# Reshaping a minibinder for a Corynebacterium thioesterase domain-containing protein

Target, a thioesterase domain-containing protein from Corynebacterium: MDTAKEHALLLELIARAAVAPLGEHDLAELNARNVGFDRTLGLRYTRVGADGVTCELDVTEAHLQPAGIVNGGVYAALAESAASLAGMVAAGAPVVGVTNSTDFIAATGSGTLRAVATPVQLGRRTQLWSVEVTRNGKLLSRTTLRTMPART

Starting binder: DELGRPRRYRIIAVSELGGKHYATARAEDDPRRVLTAVIDADPEAVKEAGSFTSSERDLRKLLDRAR

Structure prediction before any mutation:
Amino acid sequence: MDTAKEHALLLELIARAAVAPLGEHDLAELNARNVGFDRTLGLRYTRVGADGVTCELDVTEAHLQPAGIVNGGVYAALAESAASLAGMVAAGAPVVGVTNSTDFIAATGSGTLRAVATPVQLGRRTQLWSVEVTRNGKLLSRTTLRTMPART
Amino acid sequence: DELGRPRRYRIIAVSELGGKHYATARAEDDPRRVLTAVIDADPEAVKEAGSFTSSERDLRKLLDRAR
Repeated sequence: MDTAKEHALLLELIARAAVAPLGEHDLAELNARNVGFDRTLGLRYTRVGADGVTCELDVTEAHLQPAGIVNGGVYAALAESAASLAGMVAAGAPVVGVTNSTDFIAATGSGTLRAVATPVQLGRRTQLWSVEVTRNGKLLSRTTLRTMPART
Repeated sequence: DELGRPRRYRIIAVSELGGKHYATARAEDDPRRVLTAVIDADPEAVKEAGSFTSSERDLRKLLDRAR
């Protein structure tokens, strides 16, 4: 994997998303080059713009805890990824997570999870995000997540 | 051709990732036309340059050179 090209693509995409939501081609490029935990988790981004980020996850057996419902960590991970990308769009730069506070509201064992990150406060040093994860419109989890620009 | 066409770009960000510095530039005539290249020059000097004229082809060569 050519790390410099992947970094450059990410920086281009977040700069584009700041002007208008990413189009179909840019979303495909973003998702085709998912690496690390996003790829392991199996998420895909479906909307990326200045007003927020949406990602989706099709539940598989690998996402389930022993009782057959989605592991709580999956919700926190979806929220982290959605809000971190939203933070990068807002900052125009890479960000890191500061806090992730996820409340588990309802359970599911199947289906498509939809995480929507929206801004609560876009501060000078940090950004605060609200992330709701739903299935078929039913609220499953709510996250408050703070990001800050990674060193610069 | 479009890739060789001179355009005025504005530096909108300079970032550090993985030990390399990147400059992101947006074309003044098309806000969706954004390019990022690895830079060897002093990041502060690149920020101070602000705007410049170049082609997409020349900017892409800077990224390829950094490999």

The structures and binding effects described here, however plausible, are computed and not measured.

## Step 1

The binder's Val34, on strand 3, rests against target Glu12 and Ala15, and its Arg67 pairs with target Asp2. True or false: p.Val34Met with p.Arg67Lys favors binding relative to the starting design, our reference.

Prediction: False; binding is strongly disfavored. No reliable pose emerges. Methionine may be too long for valine's place against the target helix.

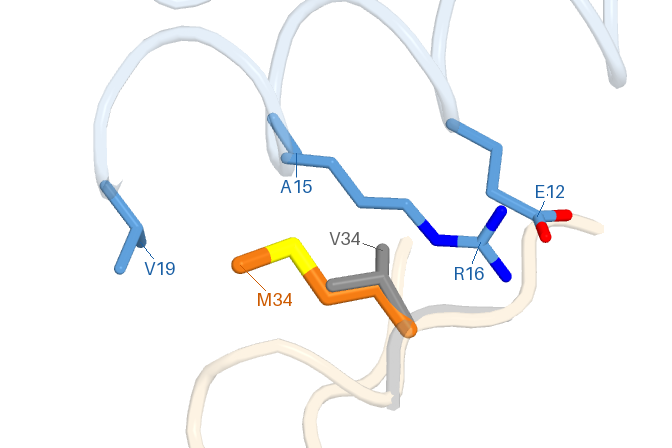
p.Val34Met near target Glu12, Ala15 and Arg16, with the old side chain gray, the new one orange and target residues blue. Here and below, any dashes link polar atoms that lie close in one sampled model; the description keeps to bonds found in a majority of the models.

## Step 2

Binder Thr24, on strand 2, grazes target Leu11 and Ala15. Does p.Thr24Leu with p.Val34Tyr make the association less stable?

Prediction: Yes, much less stable. The placement becomes uncertain, perhaps because two larger side chains crowd target Ala15.

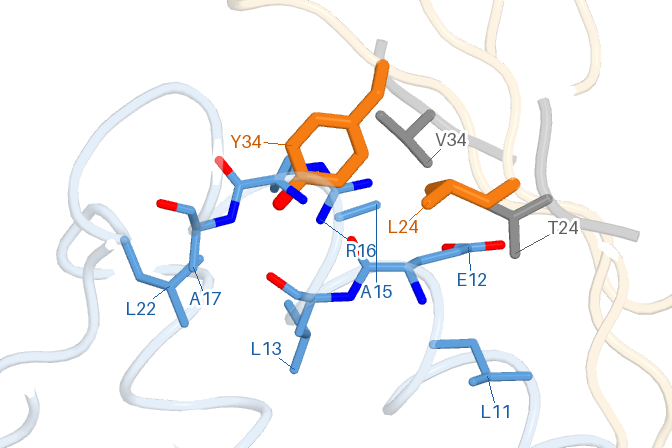
p.Thr24Leu and p.Val34Tyr, overlaid on the reference pose, near target Leu11, Glu12 and Ala15.

## Step 3

Binder Ala13 skims target Gly92, while Arg26 hydrogen-bonds to the backbone of target Ala15. With p.Ala13Val and p.Arg26Gln, is binding tightened or loosened?

Prediction: Loosened, by the look of it. No pose is convincing; the shorter glutamine may not reach that backbone.

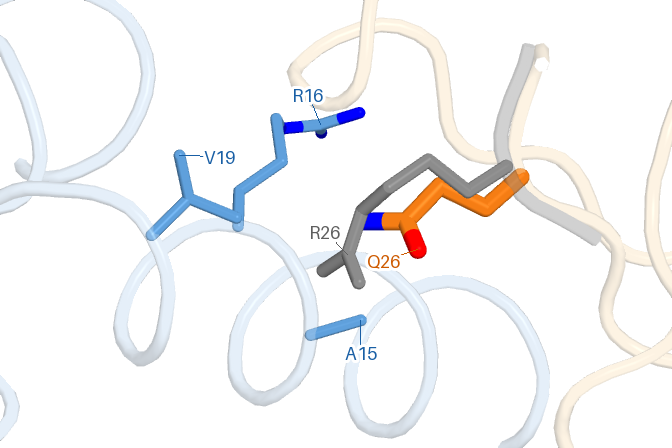
p.Arg26Gln near target Ala15, Arg16 and Val19.

## Step 4

In a binder loop, Pro31 leans on target Val19, and Arg32 makes a backbone hydrogen bond with target Arg16. Should we expect p.Pro31Asp with p.Arg32Lys to boost binding?

Prediction: No, expect essentially no change. Both new residues only brush the target, but binder Val34 gains packing on target Arg16, and binder Leu63 on target Lys5, possibly compensating.

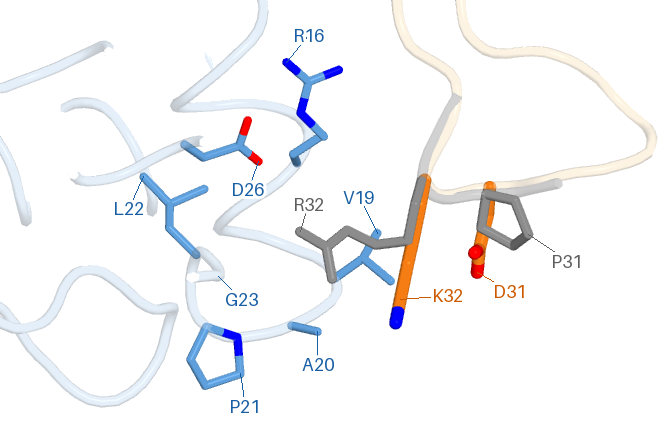
p.Pro31Asp and p.Arg32Lys near target Arg16, Val19 and Ala20.

## Step 5

Binder Arg60, on helix 2, forms a salt bridge with target Glu12. Is the binder worse than the reference after p.Arg32Glu and p.Arg60Asn?

Prediction: Yes, it binds worse. Its position is unresolved. Neutral asparagine cannot keep the bridge, though the loop's reversed charge may also matter.

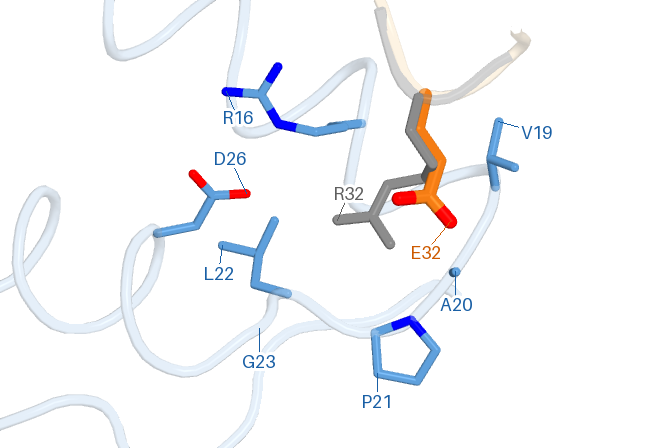
p.Arg32Glu near target Arg16, Val19 and Ala20.

## Step 6

Binder Lys20, on strand 2, lightly touches target Ala4. True or false: p.Lys20Asn with p.Arg60Gly favors binding.

Prediction: False; binding is disfavored, with no dependable pose. Glycine gives up the bridge to target Glu12 and may also weaken the binder's helix.

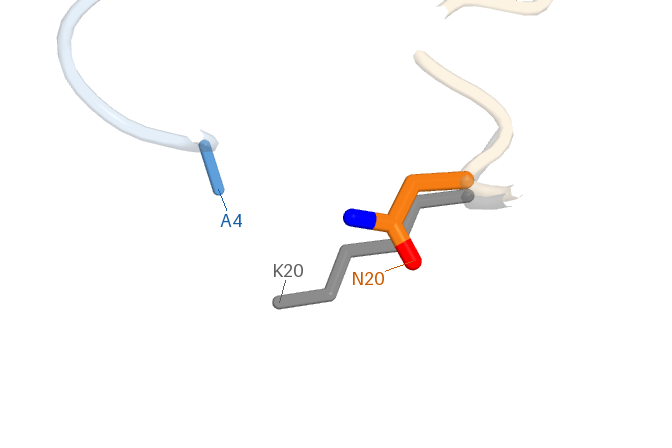
p.Lys20Asn near target Ala4.

## Step 7

Binder Leu35, on strand 3, has only glancing contact with target Glu12. Does p.Leu35Glu with p.Arg67Lys make the association less stable?

Prediction: Yes, less stable. The binder finds no clear position. The new glutamate might repel target Glu12, or lysine might pair less well with target Asp2.

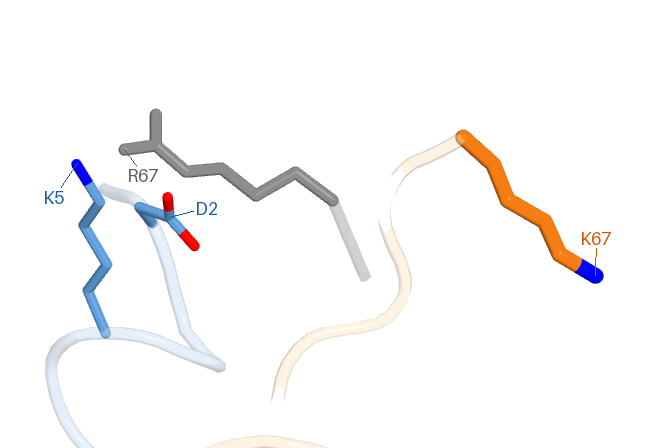
p.Arg67Lys, overlaid on the reference pose, near target Asp2 and Lys5.

## Step 8

Binder Leu17, on strand 1, lies against target His7, Leu11 and Pro94. With p.Leu17Phe and p.Leu35Met, is binding tightened or loosened?

Prediction: Tightened, by the look of it, and this becomes the reference. Phe17 packs only on target His7, Met35 still grazes target Glu12, and binder Lys20 settles onto target Ala4. Binder Ser15 loses its packing on target Leu11, and Tyr22 its hydrogen bond to target His7, while Arg67 leaves the like-charged target Lys5. An aromatic ring may suit histidine, but neither change is tested alone.

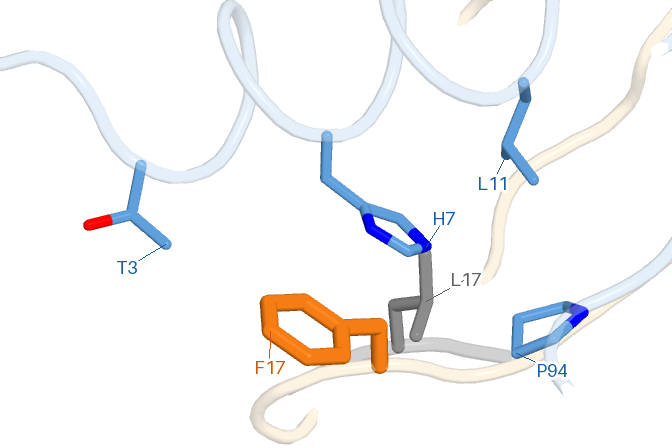
p.Leu17Phe near target His7, Leu11 and Pro94.

## Step 9

On strand 1, binder Ser15 now just brushes target Leu11 and Pro94, and Glu16 has no lasting contact. Should we expect p.Ser15His with p.Glu16Gln to boost binding?

Prediction: No, expect a decline. His15 packs on both of those target residues, Gln16 makes no steady contact, and binder Leu63 and Arg67 gain interactions. The contacts do not explain the loss.

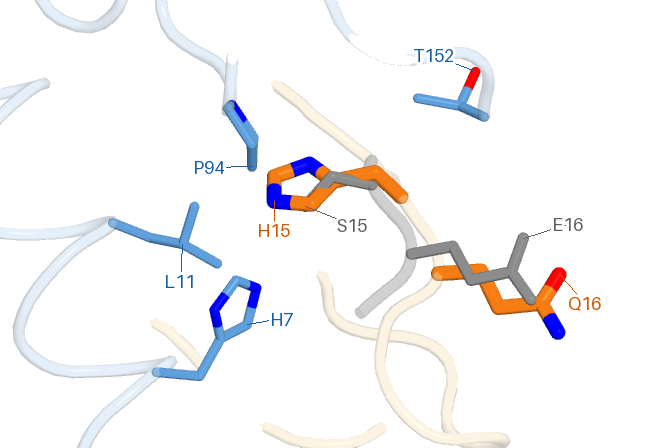
p.Ser15His and p.Glu16Gln near target Leu11, Pro94 and Thr152.

## Step 10

Binder Ala13 sits by target Gly92, and Phe17 against target His7. Is the binder worse after p.Ala13Glu and p.Phe17Leu?

Prediction: Yes, it binds far worse, with no credible pose. Leu17 was accommodated in the starting design, so suspicion falls on the larger, charged residue at 13.

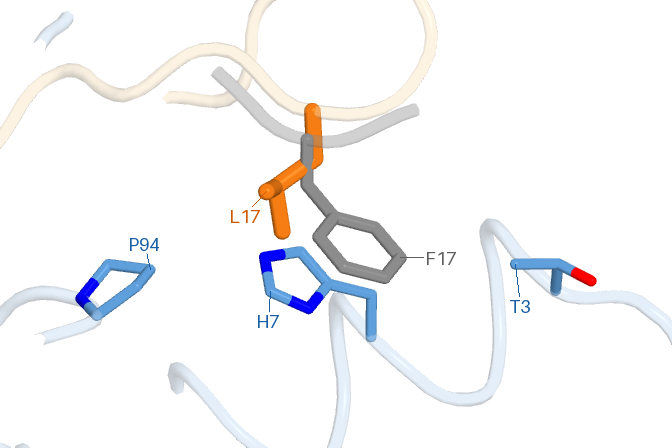
p.Phe17Leu, overlaid on the reference pose, near target Thr3, His7 and Pro94.

## Step 11

Binder Leu63, on helix 2, packs against target Lys5 and Ala8, and Val34 still covers target Glu12 and Ala15. True or false: p.Val34Ser with p.Leu63Tyr favors binding.

Prediction: False; binding is strongly disfavored. The arrangement is uncertain. Serine offers little nonpolar surface, and tyrosine may be too bulky.

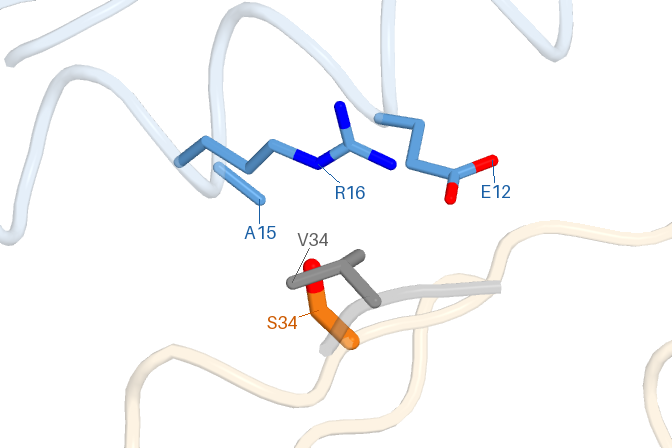
p.Val34Ser near target Glu12, Ala15 and Arg16.

## Step 12

Binder Ala66, on helix 2, makes no steady target contact. Does p.Val34Arg with p.Ala66Val make the association less stable?

Prediction: Yes, far less stable. No trustworthy pose appears. Although target Glu12 offers an opposite charge, arginine probably fits poorly where compact valine sat.

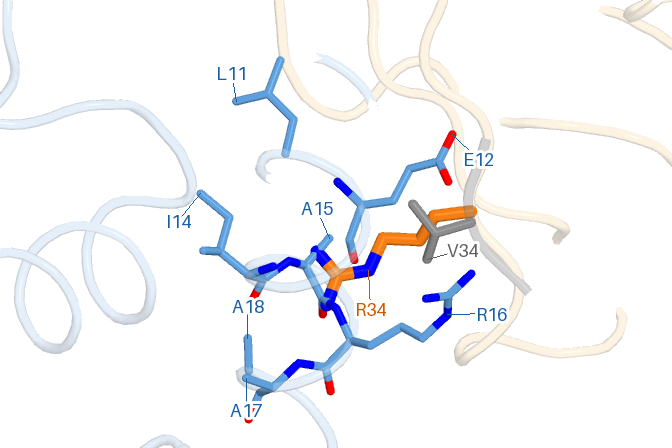
p.Val34Arg, overlaid on the reference pose, near target Glu12, Ala15 and Arg16.

## Step 13

Binder Thr36, on strand 3, packs on target Ala8, Leu11 and Glu12, with a backbone hydrogen bond to the last. With p.Thr36Leu and p.Leu63Phe, is binding tightened or loosened?

Prediction: Greatly loosened, it seems. The pose is unreliable; both changes add bulk around target Ala8, which may hold the surfaces apart.

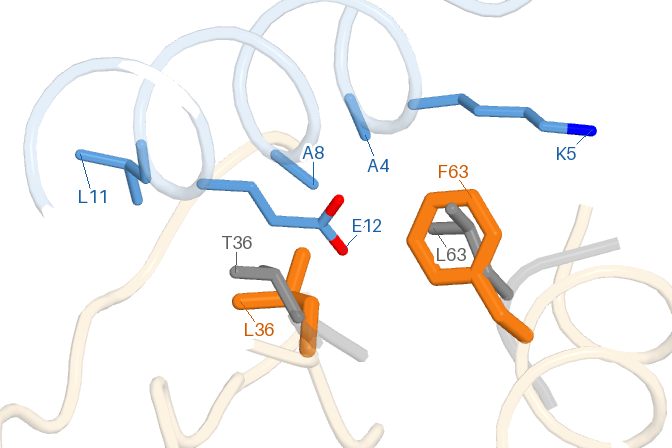
p.Thr36Leu and p.Leu63Phe near target Lys5, Ala8, Leu11 and Glu12.

## Step 14

Binder Asp64, on helix 2, forms a salt bridge with target Lys5. Should we expect p.Val34Asn with p.Asp64Tyr to boost binding?

Prediction: No, expect a steep decline, with no settled pose. Asparagine is near valine's size but polar, so nonpolar character may matter at 34. Tyrosine also removes the charge needed for the bridge.

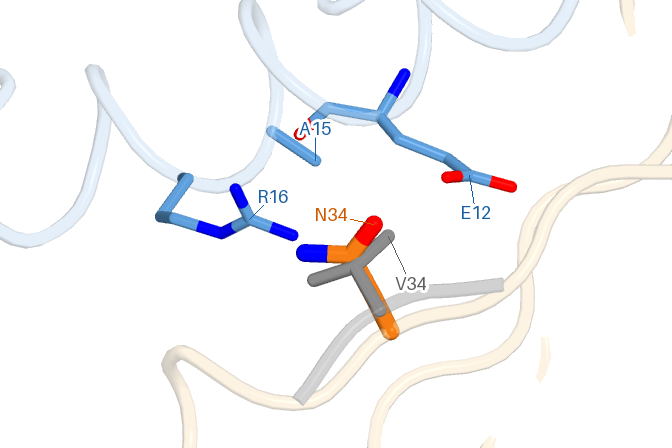
p.Val34Asn near target Glu12, Ala15 and Arg16.

## Step 15

Binder Phe17 meets target His7, and Arg26 reaches the backbone of target Ala15. Is the binder worse after p.Phe17Val and p.Arg26Asn?

Prediction: Yes, it binds much worse. Its placement is doubtful, and both shorter side chains may fall short of their partners.

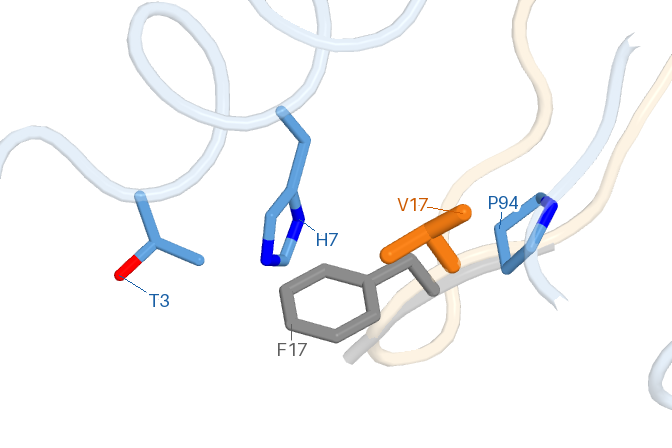
p.Phe17Val near target Thr3, His7 and Pro94.

## Step 16

Binder Arg5, in a loop, has no steady target contact, whereas Thr36 presses on target Ala8, Leu11 and Glu12. True or false: p.Arg5Lys with p.Thr36Ala favors binding.

Prediction: True, and this becomes the reference. Ala36 keeps the packing on target Ala8 and Leu11 and the backbone hydrogen bond, but no longer packs on Glu12. Binder Lys5 makes no steady contact, Lys20 loses its packing on target Ala4, and Arg67 again nears target Lys5. A smaller residue at 36 may seat the strand better, though its effect is not isolated.

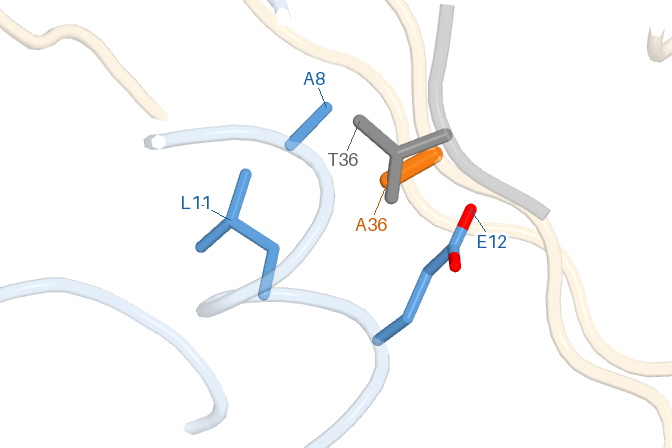
p.Thr36Ala near target Ala8, Leu11 and Glu12.

## Step 17

Binder Glu16 now grazes target Pro94 and Arg151, and Asp64 only skims target Lys5. Does p.Glu16Gln with p.Asp64Tyr make the association less stable?

Prediction: No, stability is about the same, so the reference stays. Gln16 packs on target Thr152, and Tyr64 hydrogen-bonds to target Glu12. That Tyr64 is tolerated here suggests Asn34 was the main problem in step 14.

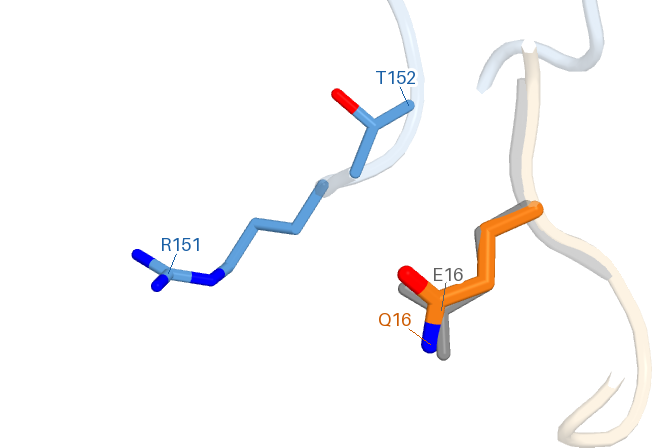
p.Glu16Gln near target Arg151 and Thr152.

## Step 18

Binder Glu16 remains at the fringe of the interface, and Met35 lightly touches target Glu12. With p.Glu16Asp and p.Met35Val, is binding tightened or loosened?

Prediction: Tightened, by the look of it, and both changes are kept. Asp16 packs on and hydrogen-bonds to target Thr152, Val35 still grazes target Glu12, and binder Lys20 returns to target Ala4. The shorter acid may be better placed for that bond, while valine generally suits a strand.

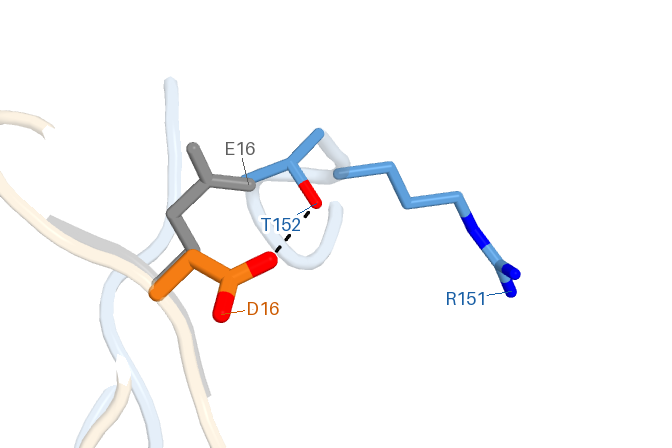
p.Glu16Asp near target Arg151 and Thr152.

## What the predictions favor

The best design carries p.Arg5Lys, p.Glu16Asp, p.Leu17Phe, p.Leu35Val and p.Thr36Ala. It has a confidently modelled interface and is predicted to bind far better than the start.

Final binder: DELGKPRRYRIIAVSDFGGKHYATARAEDDPRRVVAAVIDADPEAVKEAGSFTSSERDLRKLLDRAR

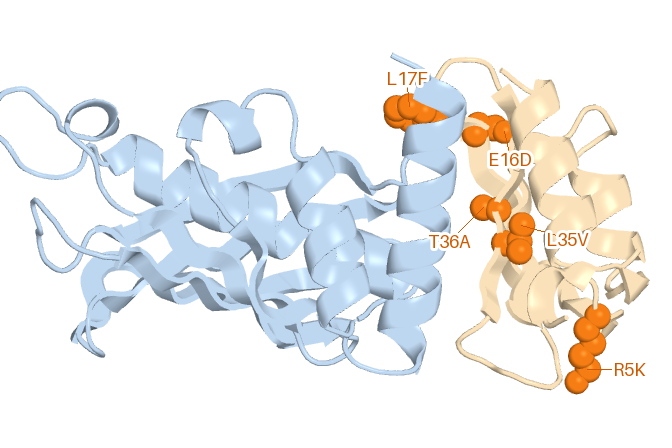
The final complex, with the target pale blue, the binder pale orange and side chains that differ from the start as orange spheres.

Because the changes come in pairs, single-position preferences are inferences. The predictions favor compact, nonpolar binder residues against the target's first helix: Val34 on Glu12, Ala15 and Arg16, Ala36 on Ala8 and Leu11, and Leu63 on Lys5 and Ala8. Aromatic binder residues Phe17 and Tyr22 cover target His7, with Tyr22 also reaching Ala4 and Leu11.

Around this core, the favored polar links join binder Arg60 to target Glu12, binder Arg26 to the backbone of target Ala15, and binder Asp16 to target Thr152. Binder Asp64 pairs with target Lys5 but appears replaceable, as do binder Pro31 and Arg32.

The predictions argue against longer or polar residues at binder position 34, added bulk at 13, 36 and 63, an acid at 35, and giving up arginine at 26 or 60.